The target is an Rha family transcriptional regulator from the Bacillus cereus group.

Target sequence: MSRLQAIQHPVSHLVFLEGNDLVTDSLTVADVFNKRHADVLKSIESLNCSKEFSERNFSLAEYKDAQQKIRPKYLLKRDGLMFWLWDIRVKELLK

Starting nanobody, numbered sequentially like the target: DVQLQASGGGSVQAGGSLRLSCVASQNIDDDWLLGWYRQVPGSQRERVALIGRTRTAYAGSVEGRFTISRDNAKNSIYLQMNNLKPEDSAVYYCRASGDDEYWGQGTQVTVSS

Predicted starting complex, target first:
């Protein structure tokens, strides 16, 4: 399996290759959008979309944090990221 | 300190099924990251399946054939393995990551052609 590599650029900080797919992760999303990672995880888990869409676009993965403990993250495909962004925007507007 | 006890391994013909179980000595919280890994002697331990609060993930080589599940009321993690192949032969380890990381002792799965 190919090693992921982030593309260096403001937009490219959101995406990297996972095999043949262009993806980002929930850690990068949290950093770019100035949100707590835990809050990003919860928002992905509460998205109102079909299970098929969710499974295709949000993949559970793991990473080691600064204390070398294994923590969960999500890998997001482009469509998943766009839906997540739309959902957040709608919820903020409806407040 | 959490101890994990893995079981359910054994010998099976290709195409067969096995169900692995892993019982924790203490409660497993919903937000713990749980998984199954496998190792062939001389190789690095590889991830087979993960389960978080609501989502699962699988190695490509087992997707569609293996199903990870959890039963927090029984402090248990399961791996249902269907359509087994000789390349699935390995020692299978469960893992629970909560406030710390805990590993089971492993259970041998052997699949013959």
């Amino acid at each position: 399996m190919s090693r992921l590599q982030a593309i260096q650029h403001p937009v490219s900080h959101l995406v990297f290759l996972e095999g043949n797919d262009l993806v980002t992760d929930s850690l990068t999303v949290a950093d770019v959008f100035n949100k707590r990672h835990a809050d990003v995880l919860k928002s992905i888990e509460s998205l109102n979309c079909s299970k098929e869409f969710s499974e295709r676009n949000f993949s559970l993965a793991e990473y080691k944090d600064a204390q070398q403990k294994i923590r969960p993250k999500y890998l997001l495909k482009r469509d998943g990221l766009m839906f997540w962004l739309w959902d957040i925007r709608v919820k903020e507007l409806l407040k | 300190d959490v101890q994990l006890q893995a079981s359910g391994g054994g010998s099976v013909q290709a195409g067969g099924s096995l169900r692995l179980s892993c019982v924790a000595s203490q409660n497993i919280d919903d937000d713990w990251l749980l998984g199954w890994y496998r190792q062939v002697p001389g190789s690095q331990r590889e991830r087979v399946a993960l389960i978080g609060r609501t989502r699962t993930a699988y190695a490509g080589s087992v997707e569609g054939r293996f199903t990870i599940s959890r039963d927090n009321a029984k402090n248990s993690i399961y791996l249902q393995m269907n359509n087994l192949k000789p390349e699935d032969s390995a020692v299978y380890y469960c893992r629970a990551s909560g406030d710390d990381e805990y590993w089971g002792q492993g259970t041998q799965v052997t699949v013959s052609s």

Every structure and binding outcome here comes from computation rather than measurement.

We begin with L50I/R53V/T56Q, in CDR2, and predicted affinity is far lower. In the starting design, our baseline, the binder's Leu50 rests against the target's Ala61 and Glu62, its Arg53 forms a salt bridge with target Glu45, and its Thr56 grazes target Leu60. The variant cannot be placed reliably. Valine cannot keep that salt bridge, but we can't separate the three swaps.

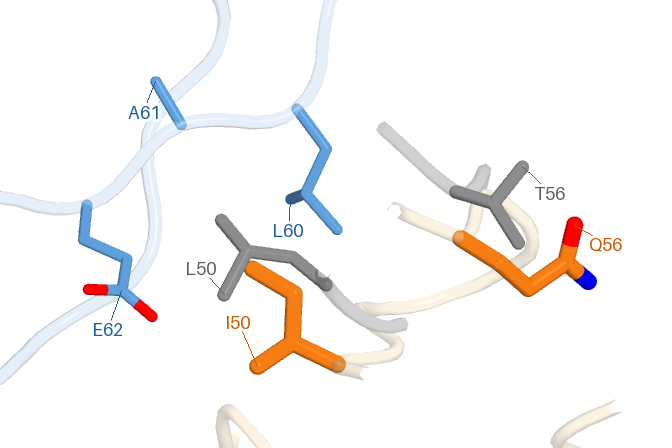
L50I and T56Q near target Leu60, Ala61 and Glu62, with old side chains gray, new ones orange and target residues blue. Here and below, any dashes link polar atoms that lie close in one sampled model; a bond that most other predictions lack is treated as absent in the text.

Round two tries L33T/G52S/R95D, which is much less likely to bind, by the model. No dependable pose emerges. The binder's Leu33, in CDR1, had covered target Leu60 and Pro72, with Gly52 just reaching Leu60. Its Arg95, in CDR3, had touched target Ile70 and paired with Glu62. Shrinking a hydrophobic side chain and facing an acid with another acid could both hurt.

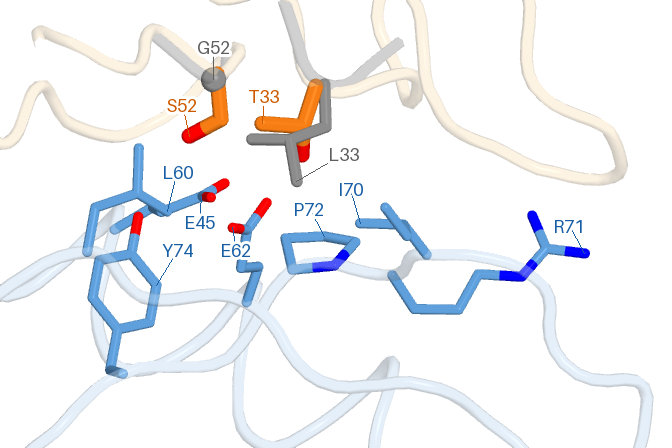
L33T and G52S laid onto the earlier pose, near target Leu60, Glu62 and Pro72.

Next comes R53T alone, a far poorer predicted binder, with no trustworthy pose. Threonine is short and neutral, so we infer that this baseline depends on its arginine reaching target Glu45.

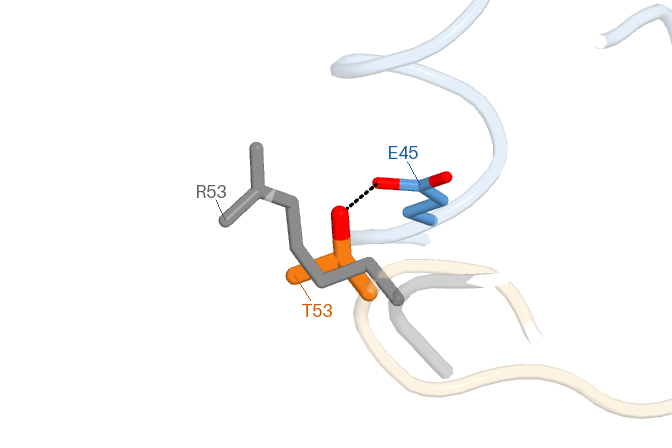
R53T beside target Glu45.

Round four is E101R, in CDR3, and predicted affinity is essentially unchanged. The binder's Glu101 lay against target Ile70, while the arginine finds no lasting partner. Binder Gly98 and Asp99 lose backbone hydrogen bonds, but Ser97 gains a bond to the target's Ile70 backbone and Asp100 pairs with target Lys64. These changes may cancel, and we keep the baseline.

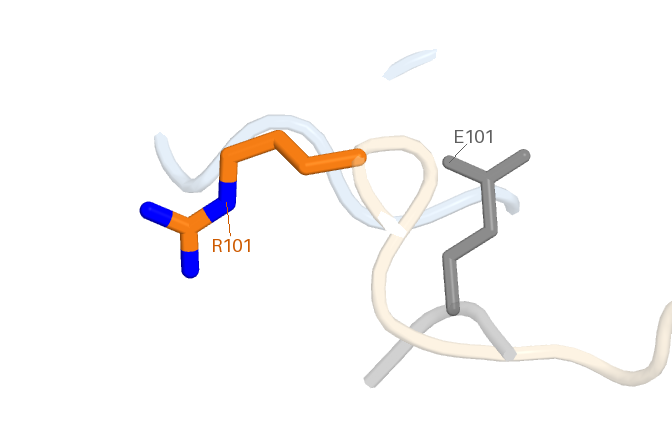
E101R, with the old binder laid onto the new pose and no target residue close enough to draw.

With L50S/I51V, the nanobody is expected to be a much weaker binder, and its placement is uncertain. Its Ile51 only brushed target Leu60, so the likelier cause is losing Leu50's bulk against the target's Ala61–Glu62 strand, though neither swap is tested alone.

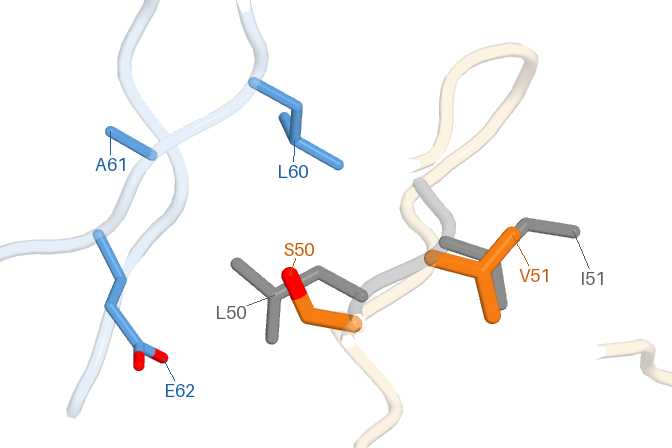
L50S and I51V near target Leu60, Ala61 and Glu62.

Round six, G52F, is predicted to bind far more tightly. Glycine hardly reached target Leu60, whereas the phenylalanine ring meets Leu41, Leu60 and Pro72. The binder's Leu33 also gains contact with target Arg71, and its Arg53 lies more closely against Glu45. The ring apparently fills a hydrophobic space between the target's helix and strands. This becomes the baseline.

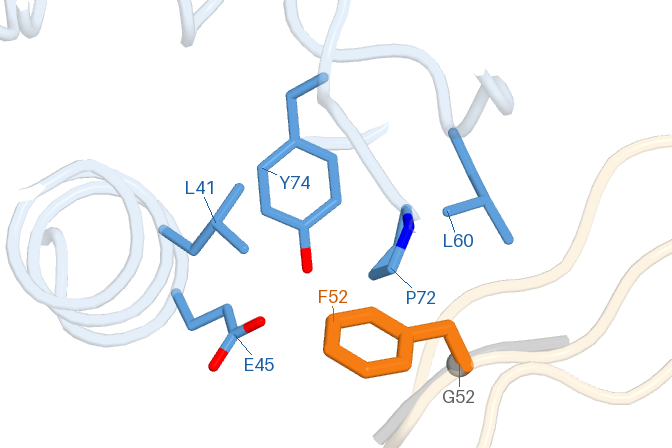
G52F among target Leu41, Glu45, Leu60, Pro72 and Tyr74.

Now L33Q, for which predicted affinity is much lower. The binder's leucine spanned target Ile70, Arg71 and Pro72, and glutamine keeps only the latter two. Binder Arg95 also trades its salt bridge with target Glu62 for a bond to the Ile70 backbone. A polar amide seems ill suited to this largely nonpolar surface.

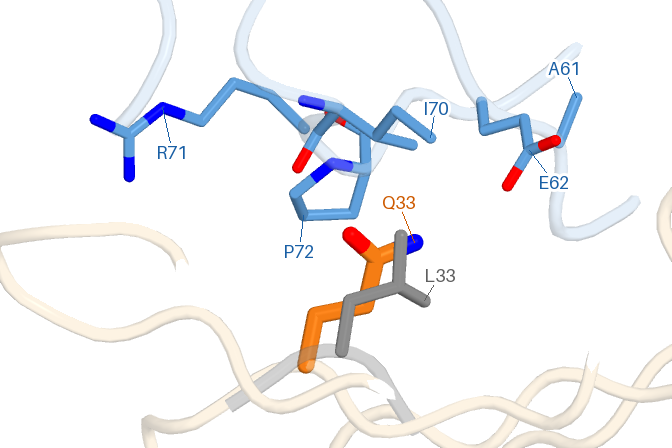
L33Q beside target Ile70, Arg71 and Pro72.

Round eight combines L33Q/L50F/R55P and is a far poorer predicted binder, with no reliable placement. We know the glutamine is costly by itself. Phenylalanine may also crowd the target strand beside binder position 50. Proline cannot reproduce binder Arg55's hydrogen bonds to target Ser54 and the Phe58 backbone.

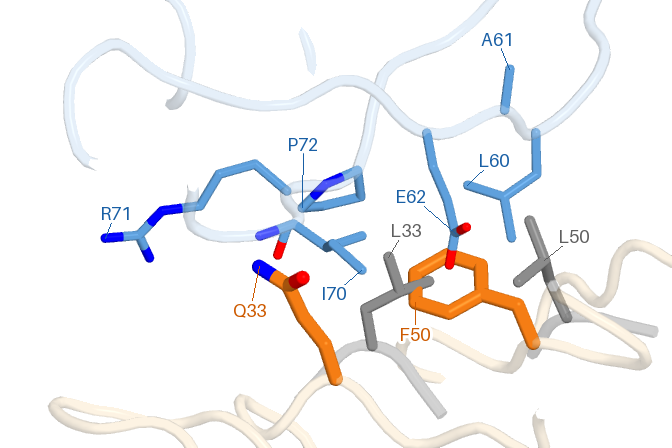
L33Q and L50F near target Leu60, Glu62, Ile70 and Pro72.

Round nine brings F52W/R95Y, which is more likely to bind, by the model. Tryptophan keeps the phenylalanine's contacts and extends to target Glu45 and Tyr74. Tyrosine gives up the salt bridge with target Glu62, but stays against Ile70 and hydrogen bonds to its backbone. The binder's Ser97 also picks up a bond to target Arg71. Broader aromatic coverage may explain the gain, though we can't divide the credit. Both swaps enter the baseline.

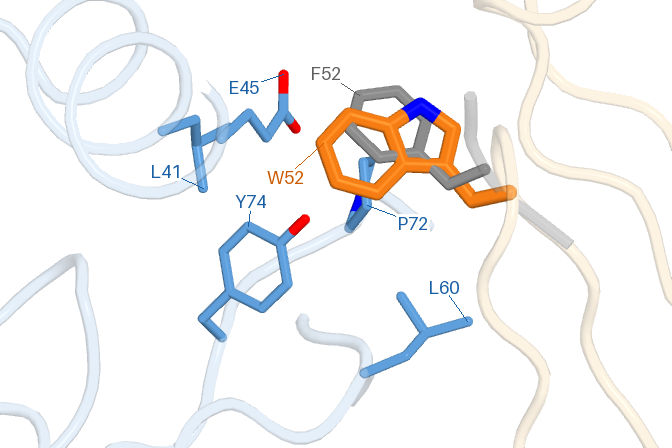
F52W among target Leu41, Glu45, Leu60, Pro72 and Tyr74.

Then R55N/T56I/A57F is predicted to bind far more weakly, and the model cannot settle on a pose. Binder Thr56 and Ala57 both sat by target Leu60, where larger side chains may not fit. Asparagine, meanwhile, probably lacks the reach for Arg55's bonds to target Ser54 and Phe58.

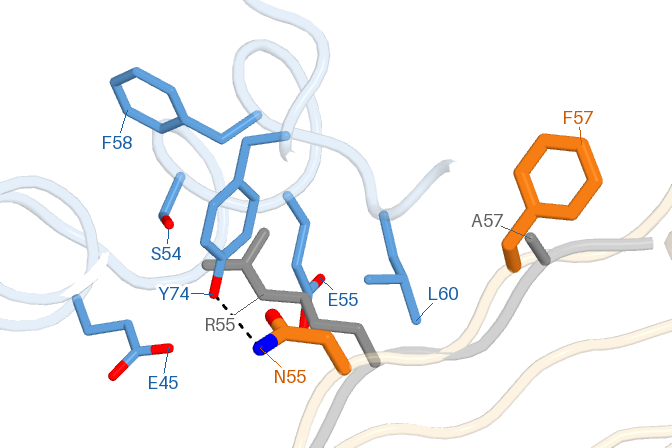
R55N and A57F near target Ser54, Phe58, Leu60 and Tyr74.

Round eleven, R55F, is expected to be a weaker binder. Like arginine, the ring lies against target Leu60 and Tyr74, but the hydrogen bonds to Ser54 and Phe58 disappear. This suggests that arginine does two jobs, with its stem covering nonpolar surface and its tip donating hydrogen bonds.

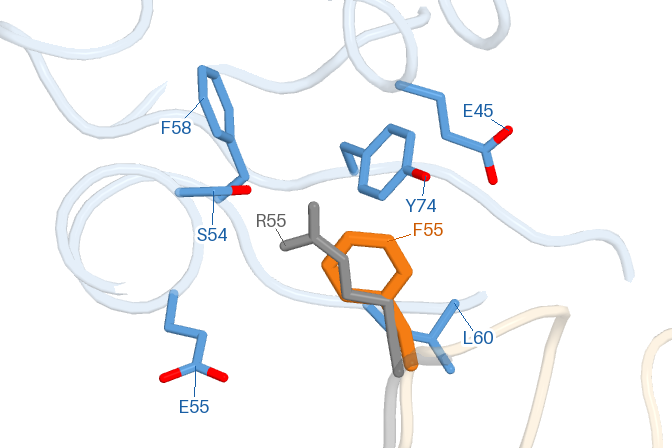
R55F near target Ser54, Phe58, Leu60 and Tyr74.

For L50Y/I51L/S97E, predicted affinity is far lower, and no credible pose is found. Binder Leu50 had touched target Glu62, Ile51 had skimmed Leu60, and Ser97 had bonded to Arg71 and the Ile70 backbone. Tyrosine or glutamate could be too large for those spots, but the contacts don't tell us which.

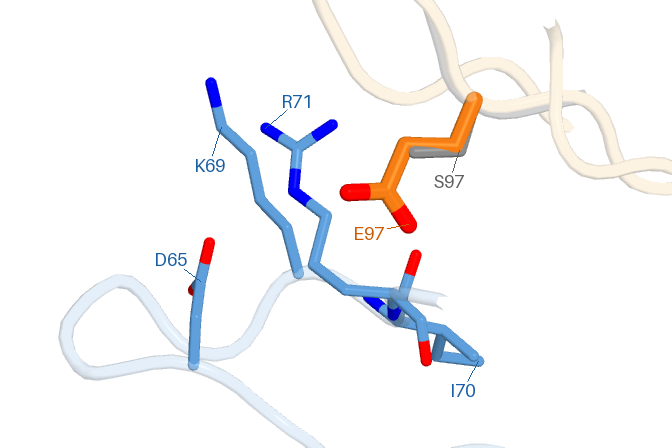
S97E laid onto the earlier pose, near target Asp65, Lys69, Ile70 and Arg71.

Round thirteen makes L33F/W52Y/R53N, a better predicted binder. Phenylalanine keeps leucine's contacts and adds target Leu60 and Glu62. Tyrosine holds the hydrophobic patch, while letting go of target Glu45. Asparagine loses the salt bridge with Glu45, but still touches it and hydrogen bonds to target Tyr74. Binder Arg55 pairs with Glu45 in this design, which may be why Arg53 is now dispensable. All three swaps carry forward, with none individually credited.

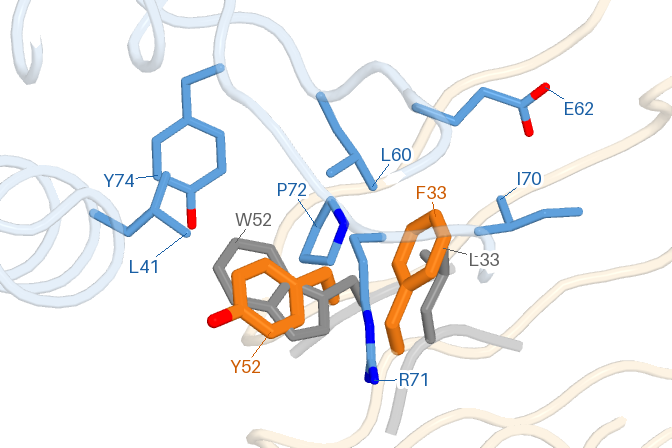
W52Y and L33F against target Leu41, Leu60, Glu62, Ile70, Pro72 and Tyr74.

Next is F33R, which is far less likely to bind, by the model. The variant has no convincing pose. The binder's ring had stretched from target Leu60 to Pro72, and arginine would put a charge on that surface, near the target's own Arg71. As with glutamine, polarity seems unwelcome here.

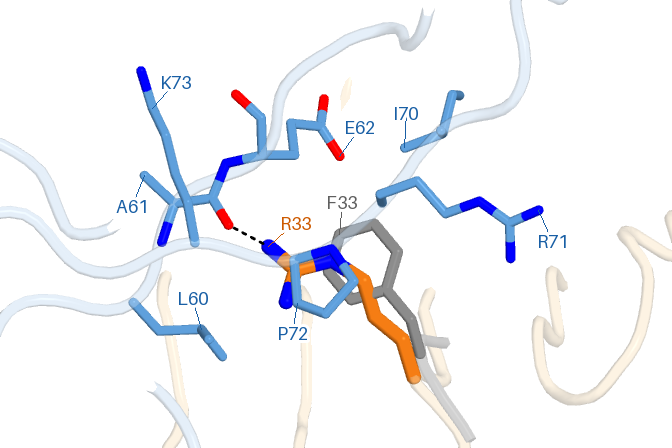
F33R near target Leu60, Glu62, Ile70, Arg71 and Pro72.

Round fifteen, F33L/N53G/Y95R, is predicted to bind much more weakly. Leucine no longer reaches target Leu60 or Glu62, and glycine abandons Glu45 and Tyr74. Binder Tyr52 loses target Leu41, and Arg55 loses its salt bridge with Glu45. Arg95 restores its pairing with target Glu62, which apparently cannot compensate.

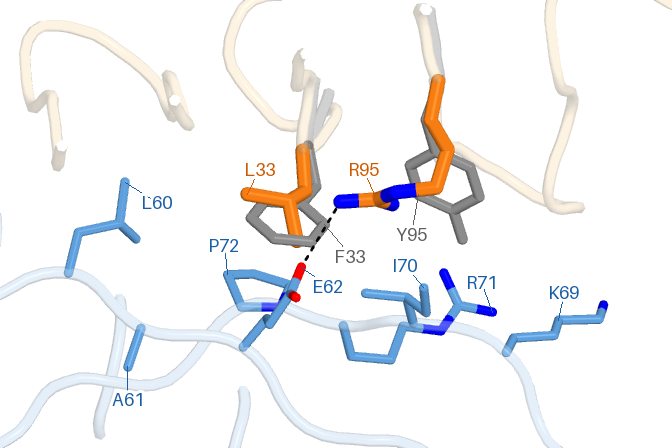
F33L and Y95R near target Leu60, Glu62, Ile70, Arg71 and Pro72.

With Y95S/S97T, predicted affinity is lower. Serine at binder position 95 makes no persistent contact, giving up tyrosine's hold on target Ile70. Threonine preserves the bond to the Ile70 backbone and adds contact with target Arg71. The missing tyrosine is the likelier cause, although binder Asn53 also loses its bond to target Tyr74.

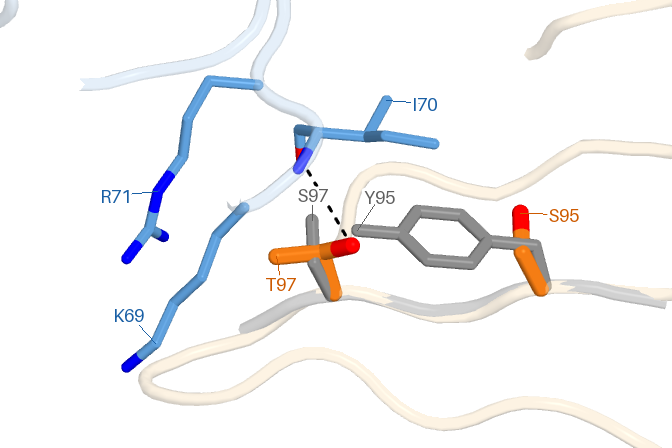
S97T and Y95S near target Lys69, Ile70 and Arg71.

The best design is therefore the one from round thirteen. It carries L33F/G52Y/R53N/R95Y relative to the start, has a confidently modelled interface, and is expected to be a far stronger binder.

Final sequence: DVQLQASGGGSVQAGGSLRLSCVASQNIDDDWFLGWYRQVPGSQRERVALIYNTRTAYAGSVEGRFTISRDNAKNSIYLQMNNLKPEDSAVYYCYASGDDEYWGQGTQVTVSS

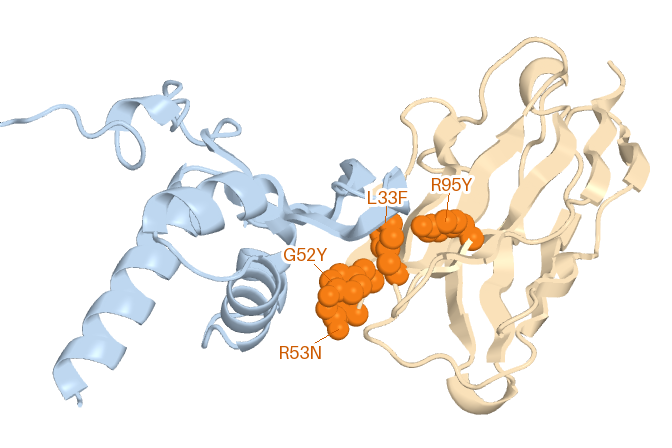
The final complex, with the target pale blue, the binder pale orange and side chains that differ from the start as orange spheres.

So what does this target want? The predictions favor aromatic coverage of its hydrophobic surface. The clearest case is a ring at binder position 52, against target Leu41, Leu60 and Pro72. They also favor phenylalanine at binder position 33, spanning target Leu60 to Pro72, and tyrosine at 95, against Ile70, though both arrived with other swaps.

Around that core, they favor the binder's Arg55 for target Glu45, Ser54 and Phe58, a side chain at 53 that engages Glu45 or Tyr74, and a small hydroxyl at 97 for the Ile70 backbone. Binder Leu50 is worth keeping, although it was never swapped alone. They argue against polar or charged residues at 33, against removing Arg55's hydrogen bonds, and, more tentatively, against serine or aspartate at 95.